The binder covered a surface on the Smr domain of endonuclease MutS2 from Lachnospira eligens. Along this surface ran a helix rich in aspartate and glutamate, with a tyrosine and an isoleucine near its end. A second helix and the neighbouring loops added more tyrosines, a valine, a proline and some positive charge.

Target sequence: INLLGCTVDEAVARLDKYLDDAYIARIPQVRIVHGKGTGALRNGVTAYLRGVPYIKSFRLGEIGEGDAGVTIVDFK

The starting design, a 74-residue minibinder: SRIRRELLERIRGFQAKMAVLQAQIRENTERRARAGGGEADALSATIDSLAAERDSFREEKYDVLRELMEVDAQ

Co-folded model of the target and the binder:
Amino acid sequence: INLLGCTVDEAVARLDKYLDDAYIARIPQVRIVHGKGTGALRNGVTAYLRGVPYIKSFRLGEIGEGDAGVTIVDFK
Amino acid sequence: SRIRRELLERIRGFQAKMAVLQAQIRENTERRARAGGGEADALSATIDSLAAERDSFREEKYDVLRELMEVDAQ
């Protein structure tokens, strides 16, 4: 999911729906694009993800995944 | 399977209710920024009430999702 250009509130609302739909679809991993920017969107996304109980883990991307501009979420 | 579908429908209902509450919180927060004195205090009380309701729905959603995860783990 691409969140570039979103406010934090818009991003969280979109993520809430997206993650629920991805979990239902049995997708084992999702990629969240938030960018580096000021860090406000990344911090908002990270805060939201901590409150999502069906996530196994999440982390910033590595080389080849989108680096620090991306967060990777595992459901399994 | 029927139980799992019911849990997912309940989760979607919570998402919709929380999205409405989140929009109301944003609107009231913007109004509070332009308000003064007693109006600002009243808007703060309204925002707190909306946030409590959203948080209550989030807790219910998480409970349903935890049940779903337990069902899927077995």
């Amino acid at each position: 999911i691409n969140l570039l250009g979103c406010t934090v509130d818009e991003a969280v609302a979109r993520l809430d729906k997206y993650l629920d739909d991805a979990y239902i679809a049995r997708i084992p991993q999702v990629r969240i694009v938030h960018g580096k920017g000021t860090g406000a969107l990344r911090n908002g996304v990270t805060a939201y993800l901590r409150g999502v109980p069906y996530i196994k883990s999440f982390r910033l991307g590595e080389i080849g995944e989108g680096d620090a501009g991306v967060t990777i979420v595992d459901f399994k | 399977s029927r139980i799992r579908r019911e849990l997912l429908e309940r989760i979607r209902g919570f998402q919709a209710k929380m999205a409405v509450l989140q929009a109301q919180i944003r609107e009231n927060t913007e109004r509070r920024a332009r308000a003064g004195g007693g109006e600002a205090d009243a808007l703060s009380a309204t925002i707190d009430s909306l946030a409590a309701e959203r948080d209550s729905f989030r807790e219910e959603k998480y409970d349903v999702l935890r049940e779903l995860m337990e069902v899927d783990a077995q």

All structures were computed, and each change in binding reflects how a structure prediction model rated that variant's interface, with nothing measured. Each mutant was made from the best design so far, called the template, and edits always refer to binder positions.

## Mutant 1: L68Y

L68Y put an aromatic ring on the binder's second helix. The starting design could not be placed reliably on the target, so Leu68 had no assignable contacts. Computed binding went up sharply, and the mutant became the template. Tyr68 rested against target Ile24, suggesting that the larger side chain helped settle the binder by covering an exposed hydrophobic spot.

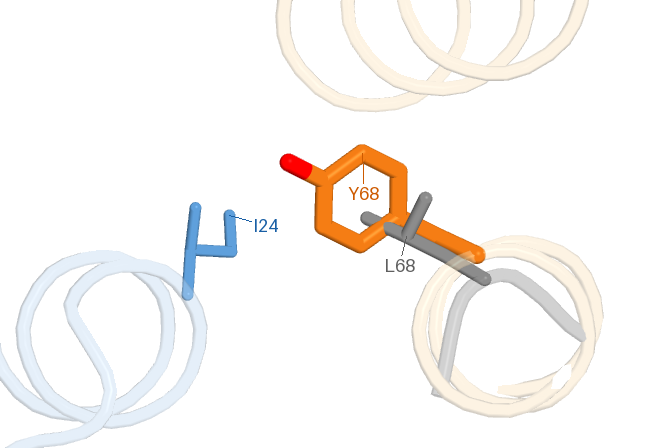
L68Y beside target Ile24, with the old binder laid onto the new pose, the old side chain gray, the new one orange and target residues blue. The close-ups each come from a single predicted structure, whose polar contacts are dashed; a bond that most other predictions lack is treated as absent in the text.

## Mutant 2: Q15K, L65K and D72Y

These edits replaced Gln15, which hydrogen-bonded to target Asp20; Leu65, which lay against target Asp20, Tyr23, Ile24 and Tyr54; and Asp72, which formed a salt bridge with target Arg26. The modelled interaction got much weaker, and the edits were dropped. No dependable pose remained. Putting a charge among hydrophobic neighbours at position 65 was one plausible cause, but the three effects could not be separated.

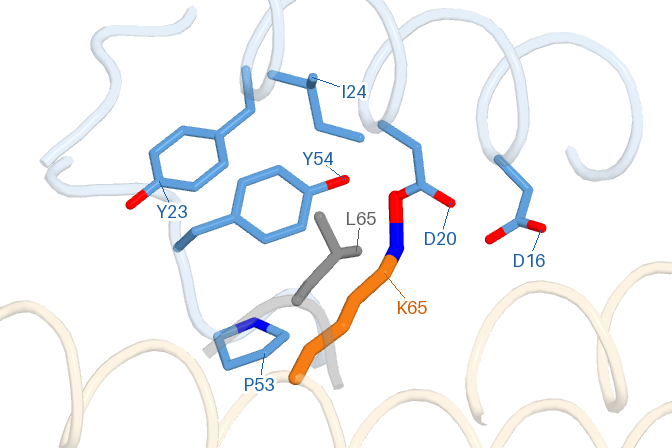
L65K among target Asp20, Tyr23, Ile24 and Tyr54.

## Mutant 3: M69Q

Binder Met69, which touched target Tyr23 and Arg26, became glutamine. Predicted affinity was far lower, so methionine stayed. The mutant had no well-defined position on the target. Glutamine is close to methionine in size but ends in a polar amide, which probably made a poor partner for the tyrosine ring.

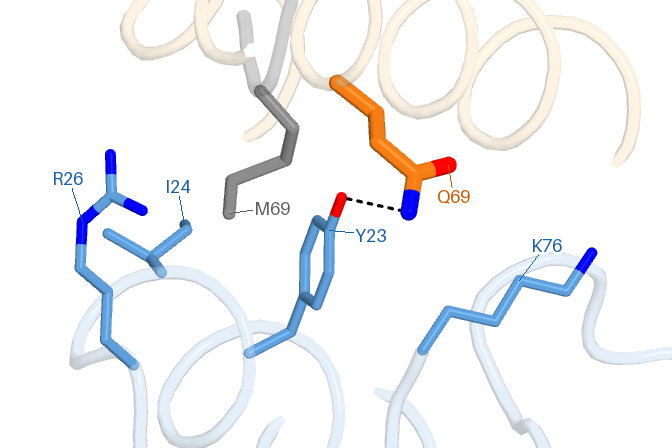
M69Q with target Tyr23, Ile24, Arg26 and Lys76.

## Mutant 4: Q22W

On the binder's first helix, Gln22 hydrogen-bonded to target Asp9 and sat against target Ala13. With tryptophan in its place, computed binding fell steeply, and the edit was discarded. The pose again became uncertain. The bulky, rigid indole may have been unable to fit where a slender amide had reached the acidic helix.

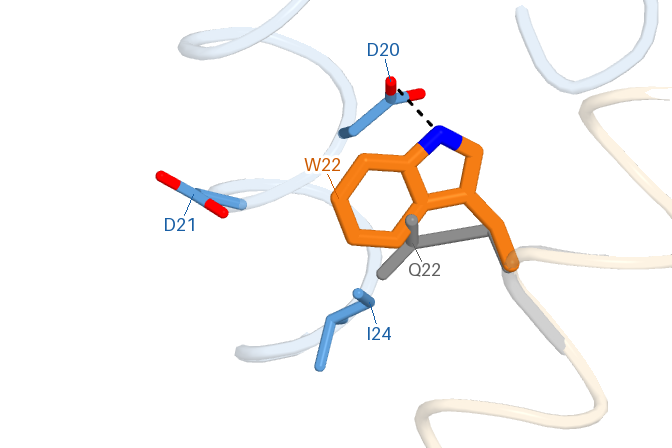
Q22W with target Asp20, Asp21 and Ile24, the old binder laid onto the new pose.

## Mutant 5: M69L

M69L exchanged the methionine lying against target Tyr23 and Arg26 for a branched hydrophobic residue. The modelled interaction got weaker, leaving the template unchanged. Leu69 touched target Tyr23 and Tyr54. Meanwhile, binder Tyr68 moved from target Ile24 to Tyr23, and binder Arg4 came near the like-charged target Arg26. These shifts may have outweighed a new hydrogen bond from binder Gln15 to target Asp21.

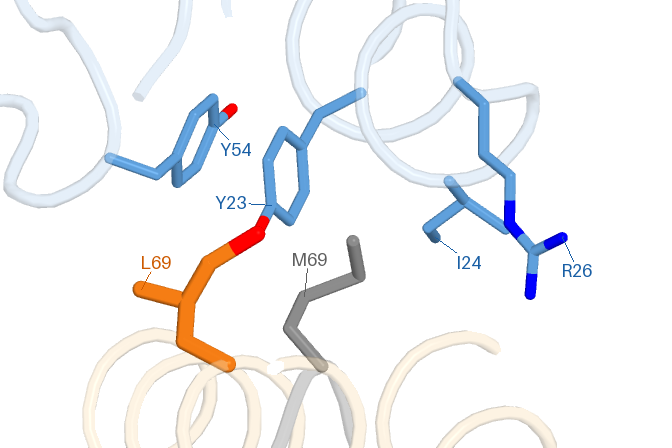
M69L with target Tyr23, Ile24, Arg26 and Tyr54.

## Mutant 6: Y62F

Y62F removed the hydroxyl from Tyr62, which hydrogen-bonded to target Asp16 and Tyr48 and leaned on target Pro53 and Tyr54. Predicted affinity was higher, and the edit was carried forward. Phe62 nestled against target Val52, Pro53 and Tyr54. A polar group must give up water to enter an interface, so the old hydrogen bonds may have been worth less than a good fit against this nonpolar loop.

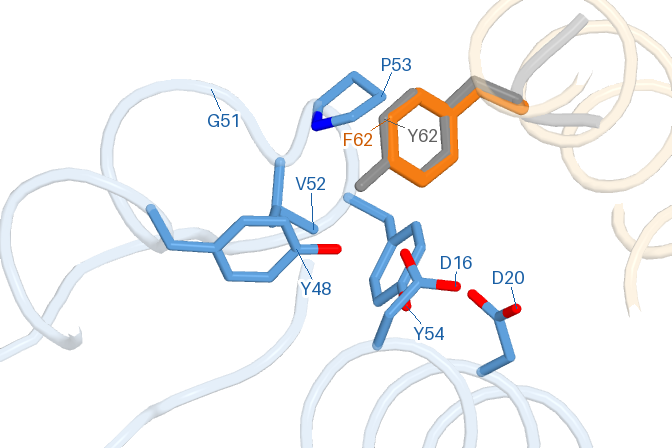
Y62F with target Asp16, Tyr48, Val52, Pro53 and Tyr54.

## Mutant 7: R58K

Binder Arg58 formed a salt bridge with target Asp16 and lay against target Tyr48. Changing it to lysine sent computed binding far down, and arginine was retained. Lys58 made no lasting contact. Binder Gln22 also lost target Asp9 and Ala13, and binder Arg26 lost its salt bridge to target Glu10. Charge alone seemed insufficient here, perhaps because lysine lacks arginine's reach and flat guanidinium group.

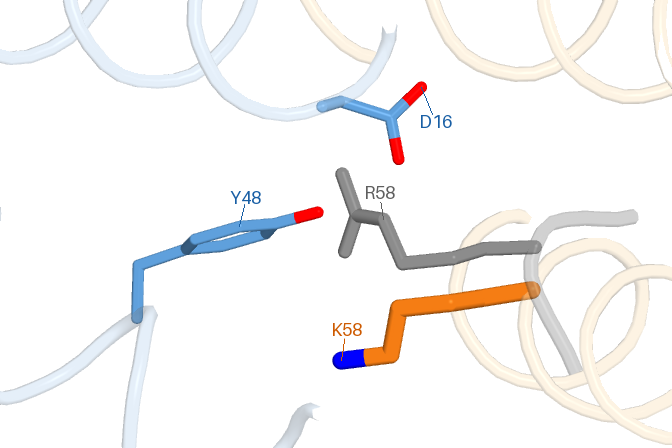
R58K with target Asp16 and Tyr48.

## Mutant 8: M69L

M69L came up again, now in the template carrying Phe62, where Met69 touched target Tyr23, Ile24 and Arg26. Predicted affinity was essentially unchanged, and the edit was not kept. Leu69 met target Tyr23, Tyr54 and Lys76, apparently an even trade. Comparison with mutant 5 suggested that the cost of an edit can depend on the residues around it.

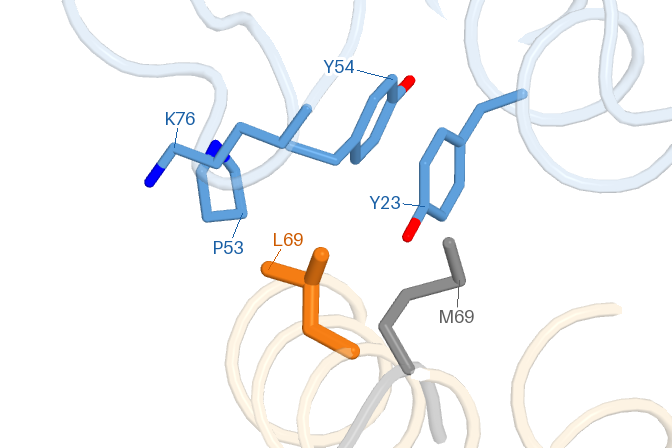
M69L with target Tyr23, Pro53, Tyr54 and Lys76, the old binder laid onto the new pose.

## Mutant 9: K61R

K61R replaced a lysine that formed salt bridges with target Asp16 and Asp20 and also rested on the latter. The modelled interaction became far weaker, so Lys61 stayed. Arg61 made the same contacts, which left the result unexplained locally. Some contacts appeared elsewhere, but binder Gln22 and Arg26 lost the same ones as in mutant 7. The larger group may have nudged the first helix out of position.

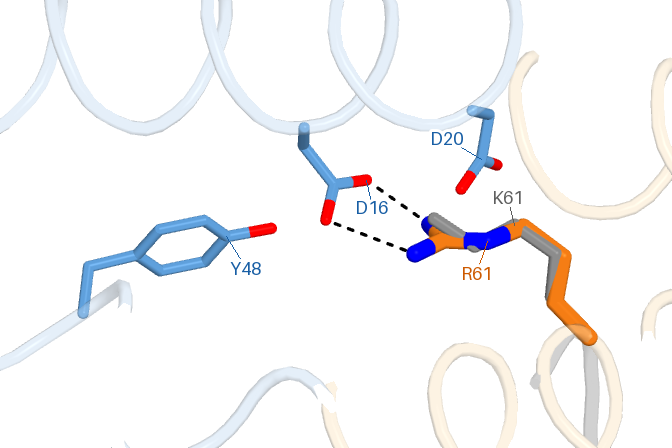
K61R with target Asp16, Asp20 and Tyr48.

## Mutant 10: M18Q, E60Q and Y68L

Before these edits, Met18 only grazed target Asp16, Glu60 had no consistent partner, and Tyr68 covered target Ile24. Computed binding went up, and all three edits entered the template.

Gln18 hydrogen-bonded to target Asp16, Gln60 still lacked a partner, and Leu68 lay against target Tyr23. Binder Arg4 now hydrogen-bonded to the backbone of target Ile24, binder Ile11 touched that same residue, and binder Met69 reached target Lys76. Binder Arg58 lost its salt bridge to target Asp16.

The new hydrogen bonds and the removal of a negative charge near an acidic target could both have helped, though no edit was isolated. Position 68 had returned to its starting residue, so the tyrosine that helped earlier was dispensable in this setting.

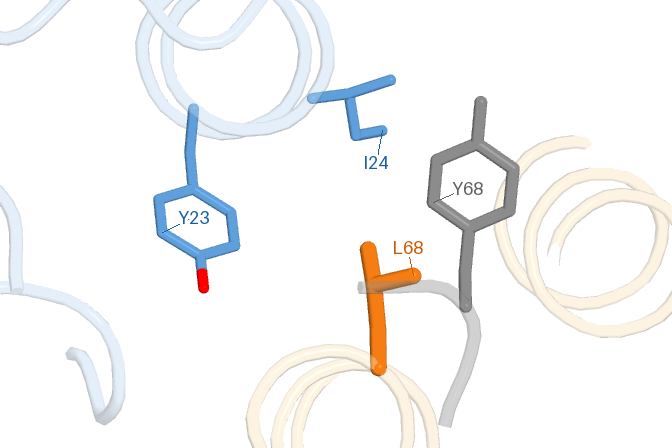
Y68L with target Tyr23 and Ile24.

## Mutant 11: F62H

Phe62, now in contact with target Tyr48, Val52 and Pro53, became histidine. The modelled interaction held about steady, and the template kept phenylalanine. His62 still touched target Val52 and Pro53, though not Tyr48. A smaller, more polar ring seemed able to cover enough of the loop.

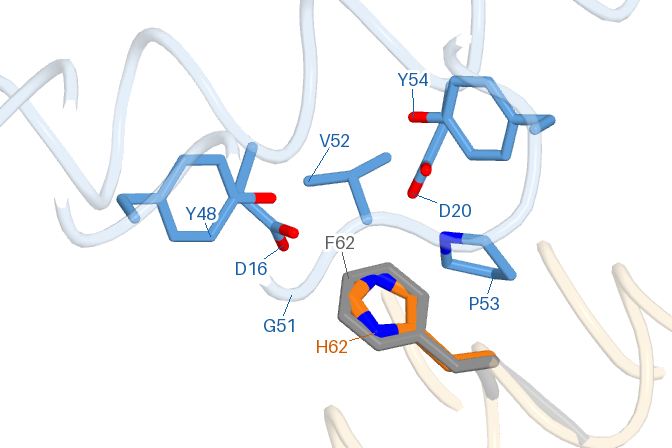
F62H with target Tyr48, Val52, Pro53 and their neighbours.

## Mutant 12: Q18K, R58I and R66F

In the template, Gln18 hydrogen-bonded to target Asp16, Arg58 rested on target Asp16 and Tyr48, and Arg66 touched target Pro53. With all three replaced, predicted affinity was lower, and the mutant was set aside.

Lys18 formed a salt bridge with target Asp16 and a hydrogen bond to the backbone of target Ala13. However, Ile58 touched only target Asp16, Phe66 found no stable contact, and binder Arg12 and Gln15 both let go of target Asp21. The losses together probably exceeded whatever the new salt bridge supplied.

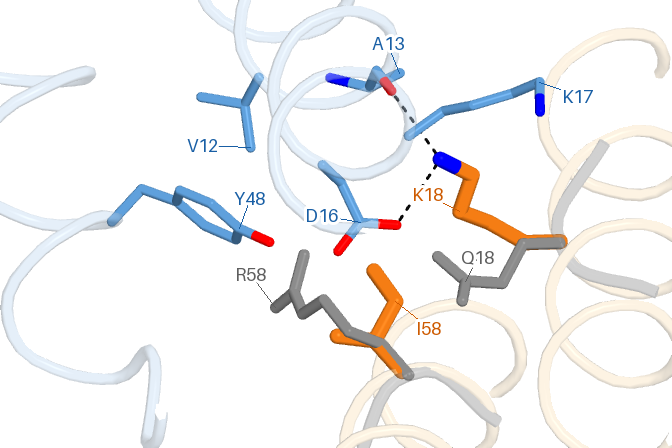
Q18K and R58I with target Ala13, Asp16 and Tyr48.

## Mutant 13: Q15R

Q15R placed a positive charge where Gln15 had hydrogen-bonded to target Asp20 and Asp21. Computed binding hardly moved, and glutamine remained. Arg15 formed salt bridges with both aspartates but also pressed against the positive target Lys17. Among other losses, binder Arg12 gave up its own bridge to target Asp21. The new attractions were probably offset by repulsion and displaced contacts.

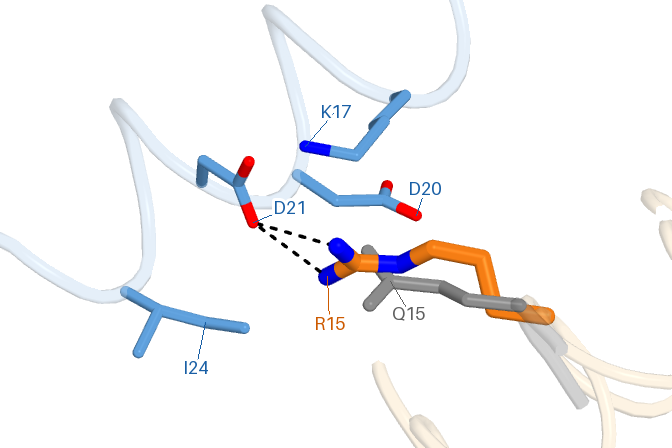
Q15R with target Lys17, Asp20, Asp21 and Ile24.

## Mutant 14: R4L, F62N and M69Y

Binder Arg4 had hydrogen-bonded to the backbone of target Ile24, close to target Arg26. Phe62 had covered target Tyr48, Val52 and Pro53, while Met69 spanned target Tyr23, Pro53, Tyr54 and Lys76. The three edits weakened the modelled interaction and were not adopted.

Leu4 had no regular partner, Asn62 kept only target Pro53, and Tyr69 kept only target Lys76. Thinner hydrophobic packing was a likely cause, even though binder Arg58 regained its salt bridge, but no single edit could be blamed.

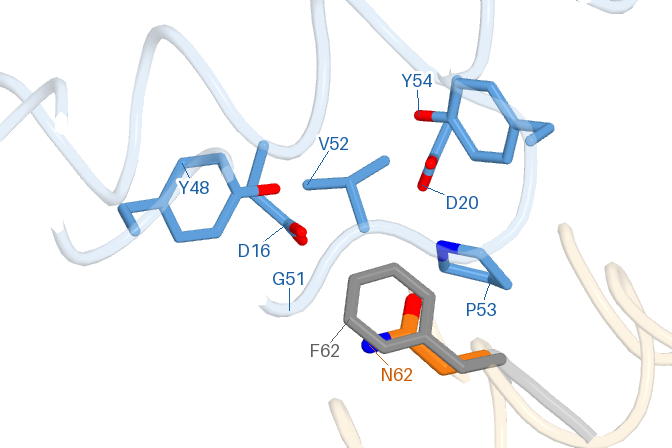
F62N with target Tyr48, Val52, Pro53 and Tyr54.

## Mutant 15: R58Y

R58Y substituted tyrosine for the arginine lying across target Asp16 and Tyr48. Predicted affinity dropped a long way, and the template stood. Tyr58 touched only target Asp16, and the binder's first helix lost contacts with target Glu10, Asp21 and Ile24. Like lysine and isoleucine, tyrosine failed to keep the contact with target Tyr48, suggesting that arginine's value lay partly in spanning both target helices.

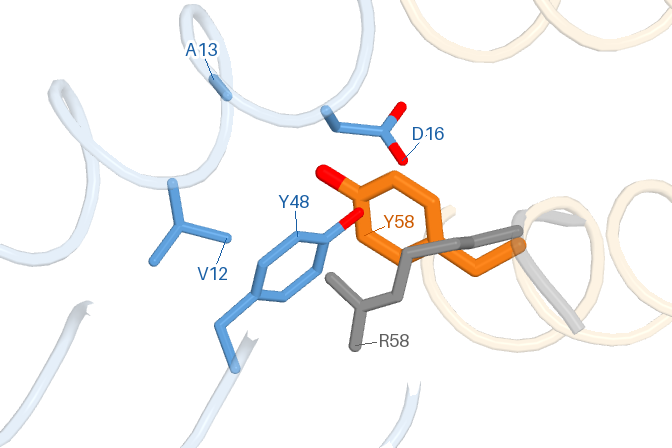
R58Y with target Val12, Ala13, Asp16 and Tyr48.

## Mutant 16: R4Y, Q22S and F62S

These edits replaced Arg4, bonded to the backbone of target Ile24; Gln22, hydrogen-bonded to target Asp9 and Glu10 and resting on Ala13; and Phe62, set against target Tyr48, Val52 and Pro53. Computed binding went down heavily, and none was kept.

Tyr4 merely brushed target Ile24 and Arg26, Ser22 scarcely reached target Ala13, and Ser62 skimmed target Gly51 and Pro53. The serines were probably too short for their sites, although the share of each edit was unknown.

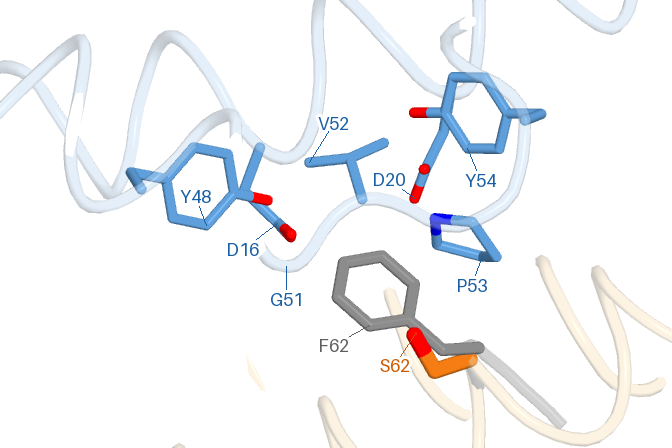
F62S with target Tyr48, Gly51, Val52 and Pro53.

## Mutant 17: L65I

Binder Leu65, which in this template touched target Tyr54, became its isomer isoleucine. Predicted affinity stayed about level, so leucine was retained. Ile65 reached target Tyr23 as well as Tyr54, and binder Phe62 gained target Tyr54, while binder Met69 lost target Lys76. The site appeared to accept either hydrophobic shape.

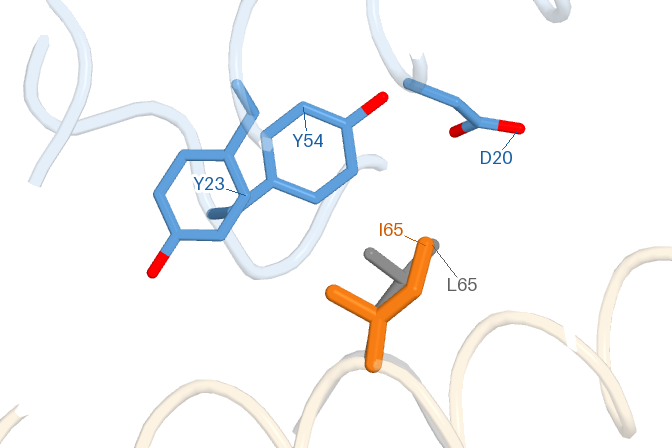
L65I with target Asp20, Tyr23 and Tyr54.

## The best design and what the predictions favored

The best design was mutant 10, which differed from the start by M18Q, E60Q and Y62F. Its predicted affinity was far higher than the starting design's, and its interface was modelled with confidence.

Final sequence: SRIRRELLERIRGFQAKQAVLQAQIRENTERRARAGGGEADALSATIDSLAAERDSFREQKFDVLRELMEVDAQ

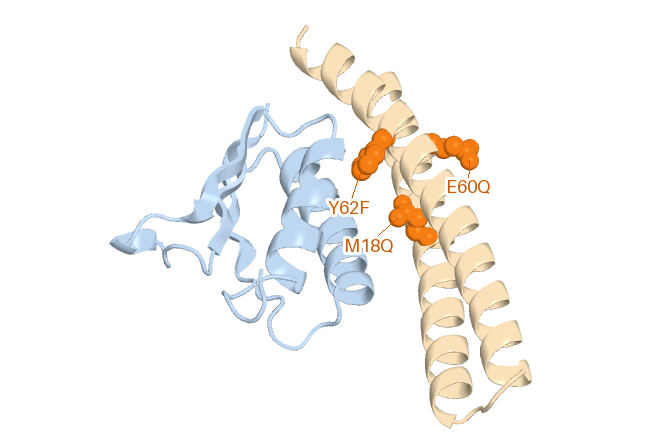
The final complex, with the target pale blue, the binder pale orange and the side chains that differ from the start as orange spheres.

Along the target's acidic helix, the predictions favored a mix of amides and positive charges. Binder Gln15, Gln18 and Gln22 supplied hydrogen bonds, while binder Arg12, Arg26, Arg54 and Lys61 supplied salt bridges. Shape mattered along with charge: position 58 favored arginine and position 61 lysine, and exchanging either for the other greatly lowered computed binding.

Over the target's tyrosines and nonpolar residues, the predictions favored hydrophobic packing. Binder position 62 did best with a ring lacking a hydroxyl, either phenylalanine or histidine, against target Val52 and Pro53. Position 65 accepted leucine or isoleucine, and position 69 suited methionine, with leucine matching it in only one setting. Binder Leu8 and Ile11 covered target Ile24, and binder Leu68 covered target Tyr23. At that end of the site, binder Arg4 bonded to the target backbone and binder Asp72 paired with target Arg26.

The predictions argued against tryptophan at binder position 22, glutamine at 69 and tyrosine at 58. They also disfavored lysine at 65 and small polar residues at 62, though less certainly, because those edits appeared only alongside others.